The binder covered a mostly helical surface of a putative transcription regulator from Bifidobacterium subtile, where charged side chains lay among nonpolar ones. All structures and binding changes described here were computed, and none was measured in the lab.

Target: MHAARMSVRHGEYCPLDCTLGILSGKWKSIIVCRLMHEPLHFGEIHRSIPSCPKRTLAMQLAELEEDGIVARQVEHEGAVIRTRHSLTESGASLATIVRQMDEWGMEYLSRLSTLPDKTVQAA

Starting antibody Fv: VH: QVQLKESGPGLVAPSQSLSITCTVSGFDLSESLINWIRQPPGKGLEWLGMIFSRKIKNYNSALKSRLSITKDNSKSQVFLKMNSLQTDDTARYYCARGYTLFLPPEDSYYWGQGTLVTVSA VL: DIQMTQTTSSLSASLGDRVTISCRASHDIDNNLNWYQQKPDGTLKLLIYYADTLKSGVPSRFSGSGSGTDYSLTISNLEQEDVATYFCQQDYLLRWTFGGGTKLEIK

Folding the sequences together gives this model.
Amino acid sequence: MHAARMSVRHGEYCPLDCTLGILSGKWKSIIVCRLMHEPLHFGEIHRSIPSCPKRTLAMQLAELEEDGIVARQVEHEGAVIRTRHSLTESGASLATIVRQMDEWGMEYLSRLSTLPDKTVQAA
Amino acid sequence: QVQLKESGPGLVAPSQSLSITCTVSGFDLSESLINWIRQPPGKGLEWLGMIFSRKIKNYNSALKSRLSITKDNSKSQVFLKMNSLQTDDTARYYCARGYTLFLPPEDSYYWGQGTLVTVSA
Amino acid sequence: DIQMTQTTSSLSASLGDRVTISCRASHDIDNNLNWYQQKPDGTLKLLIYYADTLKSGVPSRFSGSGSGTDYSLTISNLEQEDVATYFCQQDYLLRWTFGGGTKLEIK
């Protein structure tokens, strides 16, 4: 697994850069959260994130698999072949962190919605 | 399996306080955002506020001074209190699940049946 | 708070007609717009979320469209069971605001 090399570009290693790199991409944090409670087939994940194009979803799932966050299992049911996606042990621990980030975001937005700052409400 | 059920007093006198309990089942309240909404007879829907946690809650700006929303995760209950009731507070009061981080959009939103509260002398 | 306006409070149409109900937000809500049907008995049903995504089990004669501040619900081939009041609802940034509703009647 080559995940450790994502953050070595400038001769100083920062573990936070590794974490942010693993979650880089518009949909990766959402994908991780959708898999928190149970494994899902590709179609189920896509239905849960309908604004994510199928090609993009497949690419970001493959990147999460390469980084050891998501496991992919091929399932056979007669002639039907499906891929099932689940969080690895590392993926499950990362999902807990992402949930805390979301709660921080909810608190942040809640405070801003009570202020008379016009620019934030439009964004 | 997911259920929200509102329980309220039915009839309340003007100037008194309203207390309504939303009891939920089939999901973990500690991970859930719950909204309160009301609908006066023959009128539209009015959002009252929401709660996710002690630190994460919002109220309708026009009603904020009269509202309090709290919850008890161990009892799977959310509480709405509204002070200084008047006859125009007569409405059906609903609780509804909103945003959920780990469910698809169409599976996130569930409404209770609502409970009628009449404010009358 | 973001204001939601449904300028038409009631519509009267014939069976088989195509009707369009408009909804305008006071600010850009980035497609965070839902449509609800409320039957005369008071029952609320989600029809469409994220502006144009049809909830499972809702008939395909319902469709949603729009972006930014302007959204619409379209009902094709109007049926008797479609007699209801229709509400738009924004859910942007963890606050909910409803339009005033549009009551649909069949003549």

Numbering is sequential along each chain. Binder residues are marked VH or VL, and unmarked residues belong to the target.

## Trial 1

VH F52Y/K57T/L101H replaced a phenylalanine lying against E103 and M106, a lysine with a backbone hydrogen bond to S110, and a leucine contacting C33, R34, R99 and D102. With these replacements, predicted affinity rose, and the variant became the running best.

VH Y52 kept the packing and added a hydrogen bond to E103, a plausible but unisolated source of the gain. VH T57 only grazed S110, VH H101 traded R99 for Q121, and VH Y99 switched from D102 and M106 to R34.

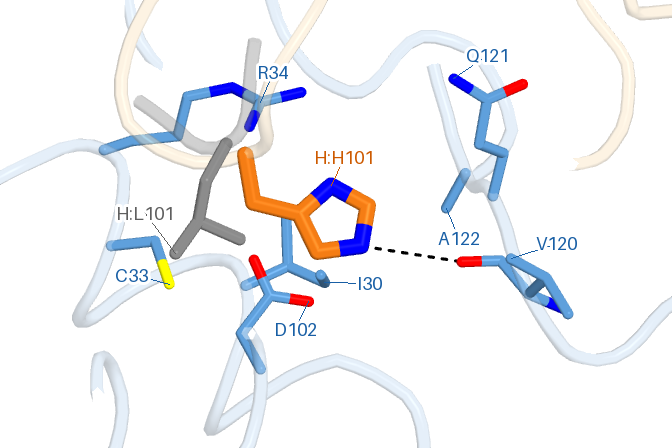
VH L101H, with the old side chain gray, the new one orange, and target residues including C33, R34 and D102 blue. Here and below, any dashes link polar atoms that lie close in one sampled model; the text goes by what most predictions agree on, which may be fewer bonds.

## Trial 2

VH L103F came with VL Y49P/Y92F. The leucine had brushed R34, while the tyrosines had hydrogen-bonded to the target backbone, VL Y49 at R47 and VL Y92 at D117 and K118. Predicted binding was impaired.

VH F103 reached H37, but neither new VL residue held a contact. Both lacked tyrosine's hydroxyl, which may explain the decline.

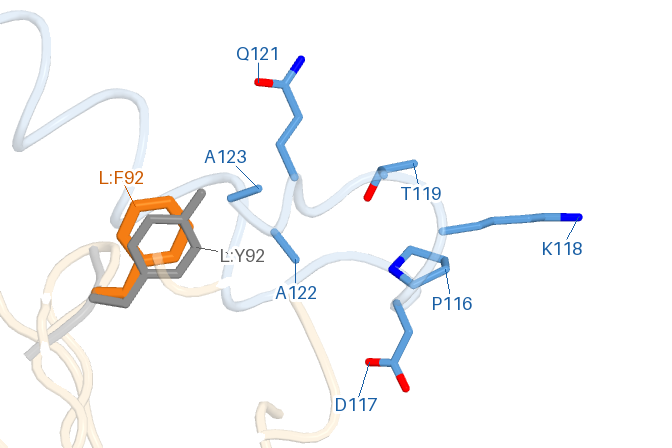
VL Y92F, shown with D117 and K118.

## Trial 3

Before VH S30D/Y52F/I56V, the serine had no stable partner, the tyrosine bonded to E103, and the isoleucine lay against E103, M106 and E107. Modelling suggested that the replacements hindered recognition.

VH D30 skimmed R99, VH F52 could not make the hydrogen bond, and the shorter VH V56 missed E103. A looser hold on that glutamate was the likely cost.

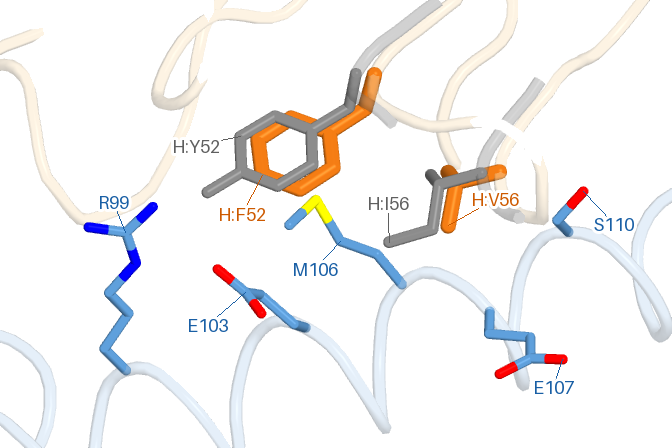
VH Y52F/I56V, shown with E103, M106 and E107.

## Trial 4

VH Y52E/F102K was combined with VL L94S. The tyrosine had touched E103 and M106, the phenylalanine C33, M36, R99 and D102, and the leucine M106. The variant was predicted to bind far worse.

No reliable pose emerged, so its contacts were unknown. Exchanging three packing side chains for charged or polar ones probably removed too much nonpolar surface.

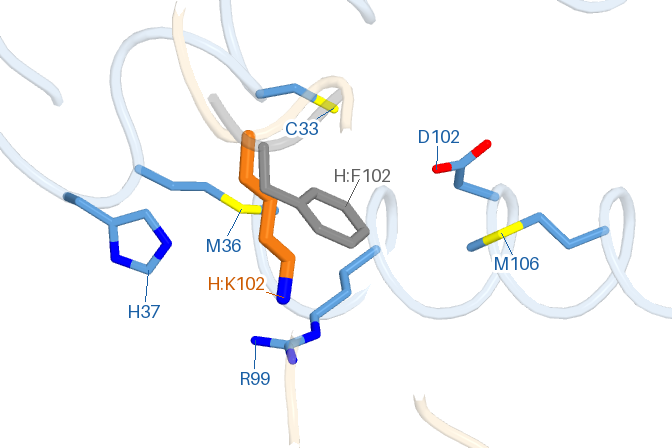
VH F102K laid onto the earlier pose, with C33, M36, R99 and D102.

## Trial 5

VH Y52G/I56V altered two residues resting on E103 and M106, while VL Y92R replaced the partner of D117 and K118. With these replacements, expected affinity fell sharply.

The binder could not be placed with confidence. Losing the VH Y52 ring was a reasonable suspect, though its effect was not separated from the others.

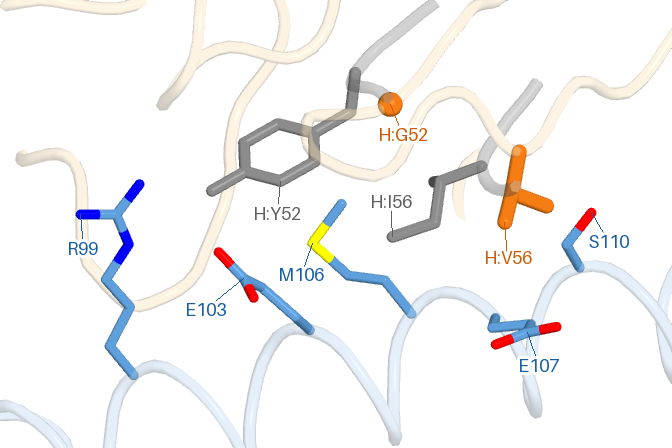
VH Y52G/I56V, shown with E103, M106 and E107.

## Trial 6

VH F102L/P104D came with VL Y49W. The phenylalanine had contacted C33, M36, R99 and D102, the proline S48, and the tyrosine the R47 backbone. In modelled binding, the variant was impaired.

The pose shifted. VH D104 formed a salt bridge with R47 and VL W49 met S48 and P50, but VH L102 lost C33 and D102. The new contacts apparently failed to repay the disturbed packing.

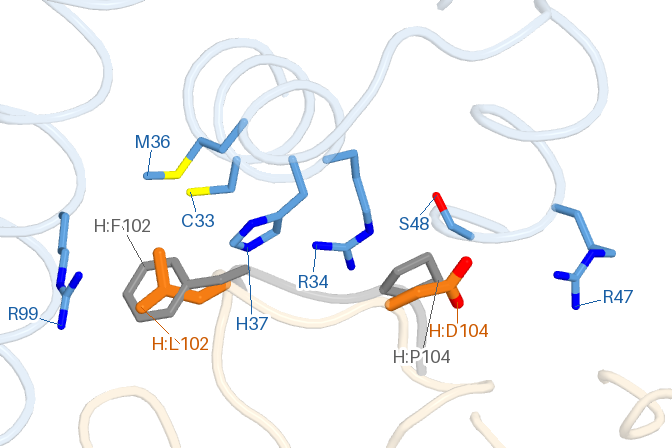
VH F102L/P104D, shown with M36, R47, S48 and R99.

## Trial 7

VH Y99V replaced a tyrosine that lay against R34 and hydrogen-bonded to it. The prediction was that recognition suffered greatly.

Valine held no contact, and VH E106 and VL Y49 lost their bonds to R47. The long aromatic side chain probably both engaged R34 and positioned the surrounding residues.

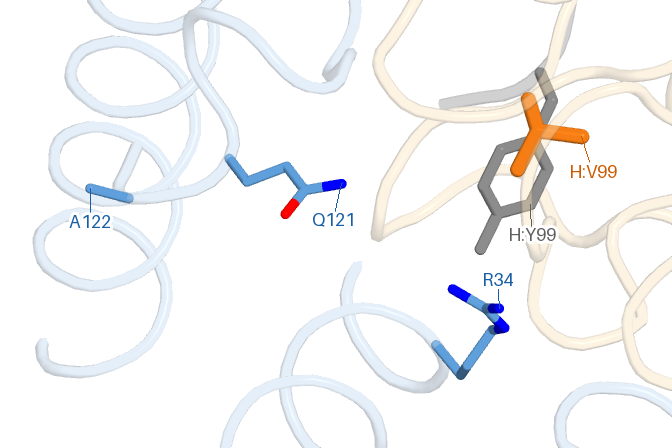
VH Y99V, shown with R34, Q121 and A122.

## Trial 8

VH H101G removed a side chain touching C33, D102 and Q121. The variant was expected to bind much worse.

Glycine kept the backbone hydrogen bond to R34 and added one to D102, but the packing vanished. Backbone bonds seemingly could not substitute for the ring, and glycine may also have loosened CDR-H3.

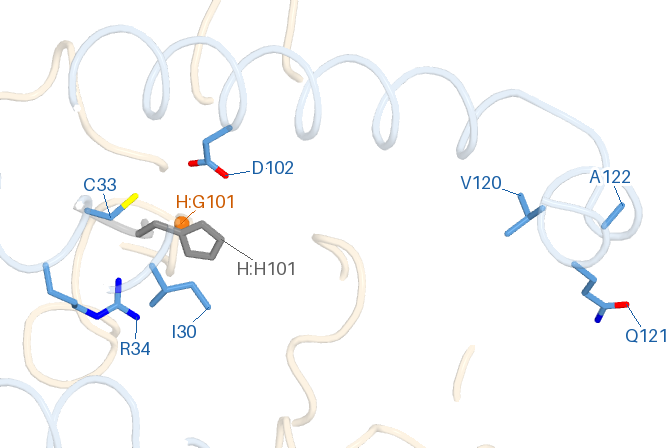
VH H101G, shown with C33, R34 and D102.

## Trial 9

VL D28E/Y92Q/L94Y changed an aspartate salt-bridged to K118, a tyrosine bonded to the D117 and K118 backbone, and a leucine against M106. Computed affinity held about steady, and the running best stayed.

VL Y94 still covered M106, while VL E28 and VL Q92 had no lasting partners. The contacts around K118 therefore seemed dispensable.

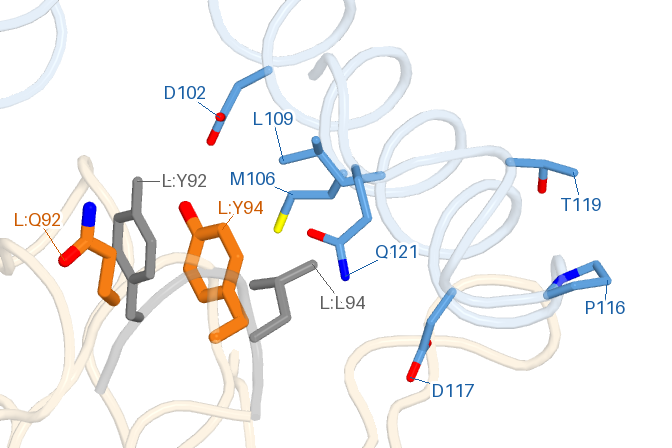
VL Y92Q/L94Y, shown with M106, L109 and D117.

## Trial 10

VH P104L replaced a CDR-H3 proline resting on S48. Predicted binding improved, making this the running best.

The leucine settled against R34, as did neighbouring VH P105. Arginine has a nonpolar stem beneath its charged tip, which leucine may have covered better than proline could.

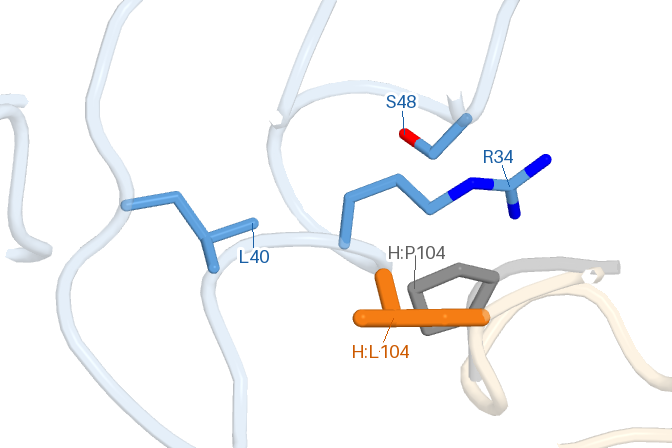
VH P104L, shown with R34, L40 and S48.

## Trial 11

VL L54Q changed a CDR-L2 residue with a backbone hydrogen bond to R47. Modelling suggested little effect on recognition, and the running best stayed.

The glutamine made no persistent contact, while VL L93 gained one with L109. Either the bond mattered little or this packing offset it.

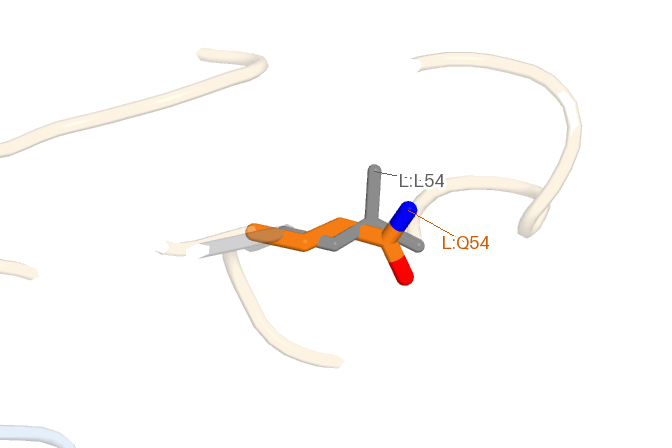
VL L54Q, with no target residue near enough to draw.

## Trial 12

Of the residues replaced in VL L54Q/Y92N/L93I, only the first still held the target, through its backbone bond to R47. The variant was predicted to bind better and became the running best.

VL Q54 kept that bond, while VL N92 and VL I93 merely brushed A122 and M106, respectively, which explained little. The benefit may have been indirect, since VH F102 gained V98 and VL L94 gained S110.

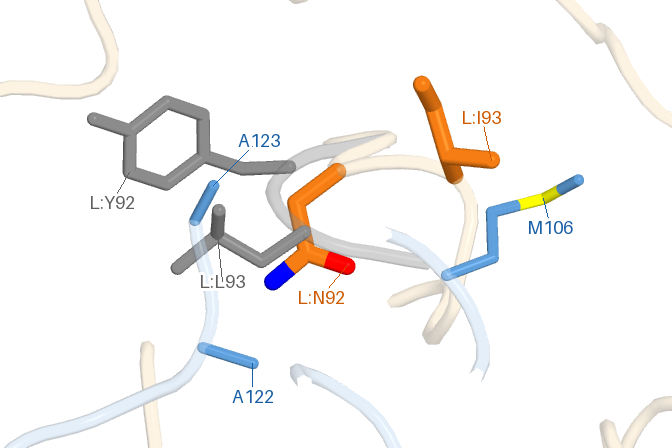
VL Y92N/L93I with M106 and A122, the old binder laid onto the new pose.

## Trial 13

VH E31W/Y52E/T57L replaced a glutamate salt-bridged to R99, the tyrosine on E103 and M106, and a threonine grazing S110. With these replacements, predicted affinity fell.

VH W31 lay against R99 and E103, and VH L57 made a backbone bond to S110. However, the salt bridge was gone and VH E52 sat near E103, so an attraction had probably been exchanged for a repulsion.

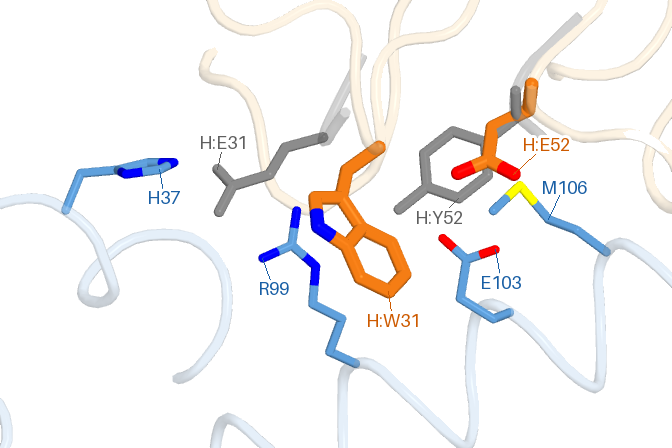
VH E31W/Y52E, shown with R99, E103 and M106.

## Trial 14

VH I56P came with VL S56A/I93V. VH I56 had spanned E103, M106 and E107, VL S56 had hydrogen-bonded to R47, and VL I93 had skimmed M106. Computed binding was severely impaired.

VL V93 reached M106, but VL A56 scarcely met R47 and VH P56 lost contact. VH Y52 switched its bond to D102, and VH N58 released S113, suggesting that proline's restricted backbone distorted CDR-H2.

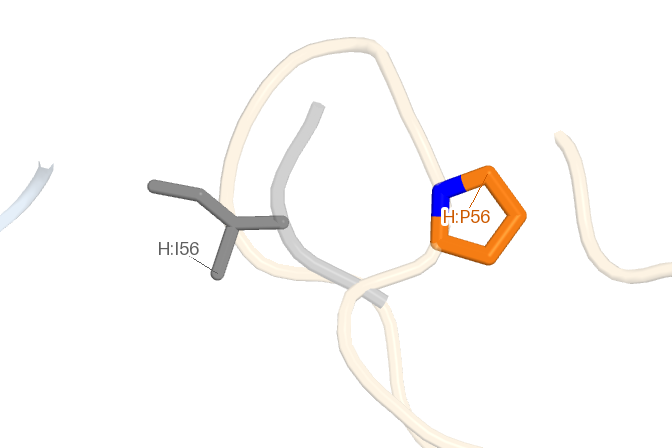
VH I56P, with the old binder laid onto the new pose and no target residue near enough to draw.

## Trial 15

VL N92Q lengthened a side chain that just reached A122. Modelling indicated essentially unaffected recognition, so the asparagine stayed.

Glutamine found no regular partner, consistent with a peripheral position that accepted either amide.

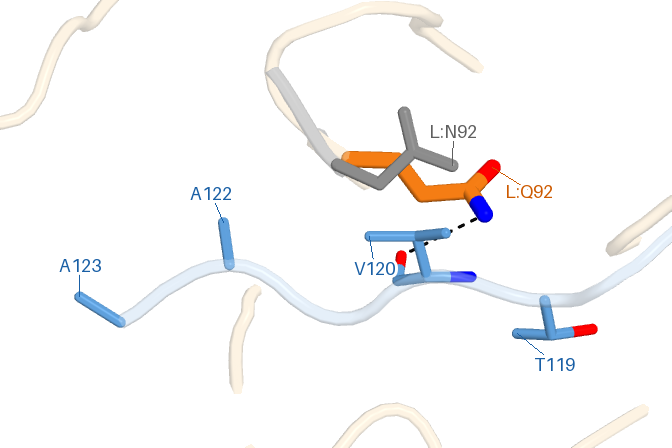
VL N92Q, shown with V120, A122 and A123.

## Trial 16

VH Y52E alone replaced the tyrosine that bonded to E103 and covered M106. The variant was predicted to bind far worse.

The glutamate only grazed M106. Although VH R54 gained E103, VH E31, VH K55 and VH I56 each lost packing. An acid probably suited this site poorly because it lacked a ring and faced another acid.

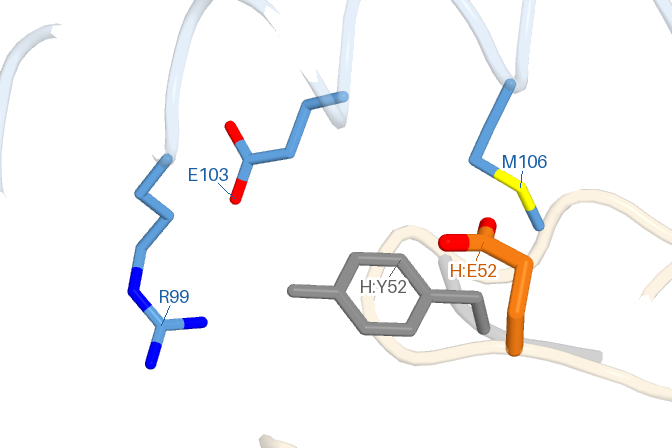
VH Y52E, shown with R99, E103 and M106.

## The final design

The overall best came from trial 12 and was predicted to bind far better than the start. It carried VH F52Y/K57T/L101H/P104L and VL L54Q/Y92N/L93I.

Final Fv: VH: QVQLKESGPGLVAPSQSLSITCTVSGFDLSESLINWIRQPPGKGLEWLGMIYSRKITNYNSALKSRLSITKDNSKSQVFLKMNSLQTDDTARYYCARGYTHFLLPEDSYYWGQGTLVTVSA VL: DIQMTQTTSSLSASLGDRVTISCRASHDIDNNLNWYQQKPDGTLKLLIYYADTQKSGVPSRFSGSGSGTDYSLTISNLEQEDVATYFCQQDNILRWTFGGGTKLEIK

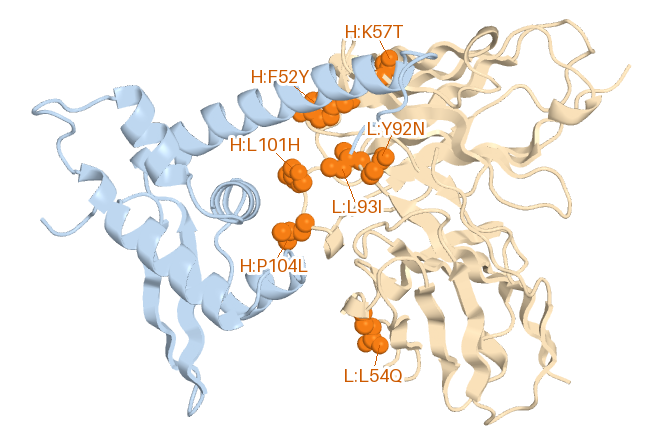
The final complex, with the target pale blue, the binder pale orange and the changed side chains as orange spheres.

The predictions favored rings that combined packing with polar groups: VH Y52 at E103 and M106, VH Y99 at R34, and VH H101 at I30 and C33. They also preferred leucine to proline at VH 104, against R34 and L40. Single replacements supported each of these choices.

Combined replacements gave less certain support for aromatic VH F102 beside C33 and M36, nonpolar VH I56 over M106, and acidic VH E31 facing R99. VL 54 and VL 92 appeared more tolerant. The predictions argued against an acid at VH 52, small residues at VH 99 or VH 101, and probably proline at VH 56.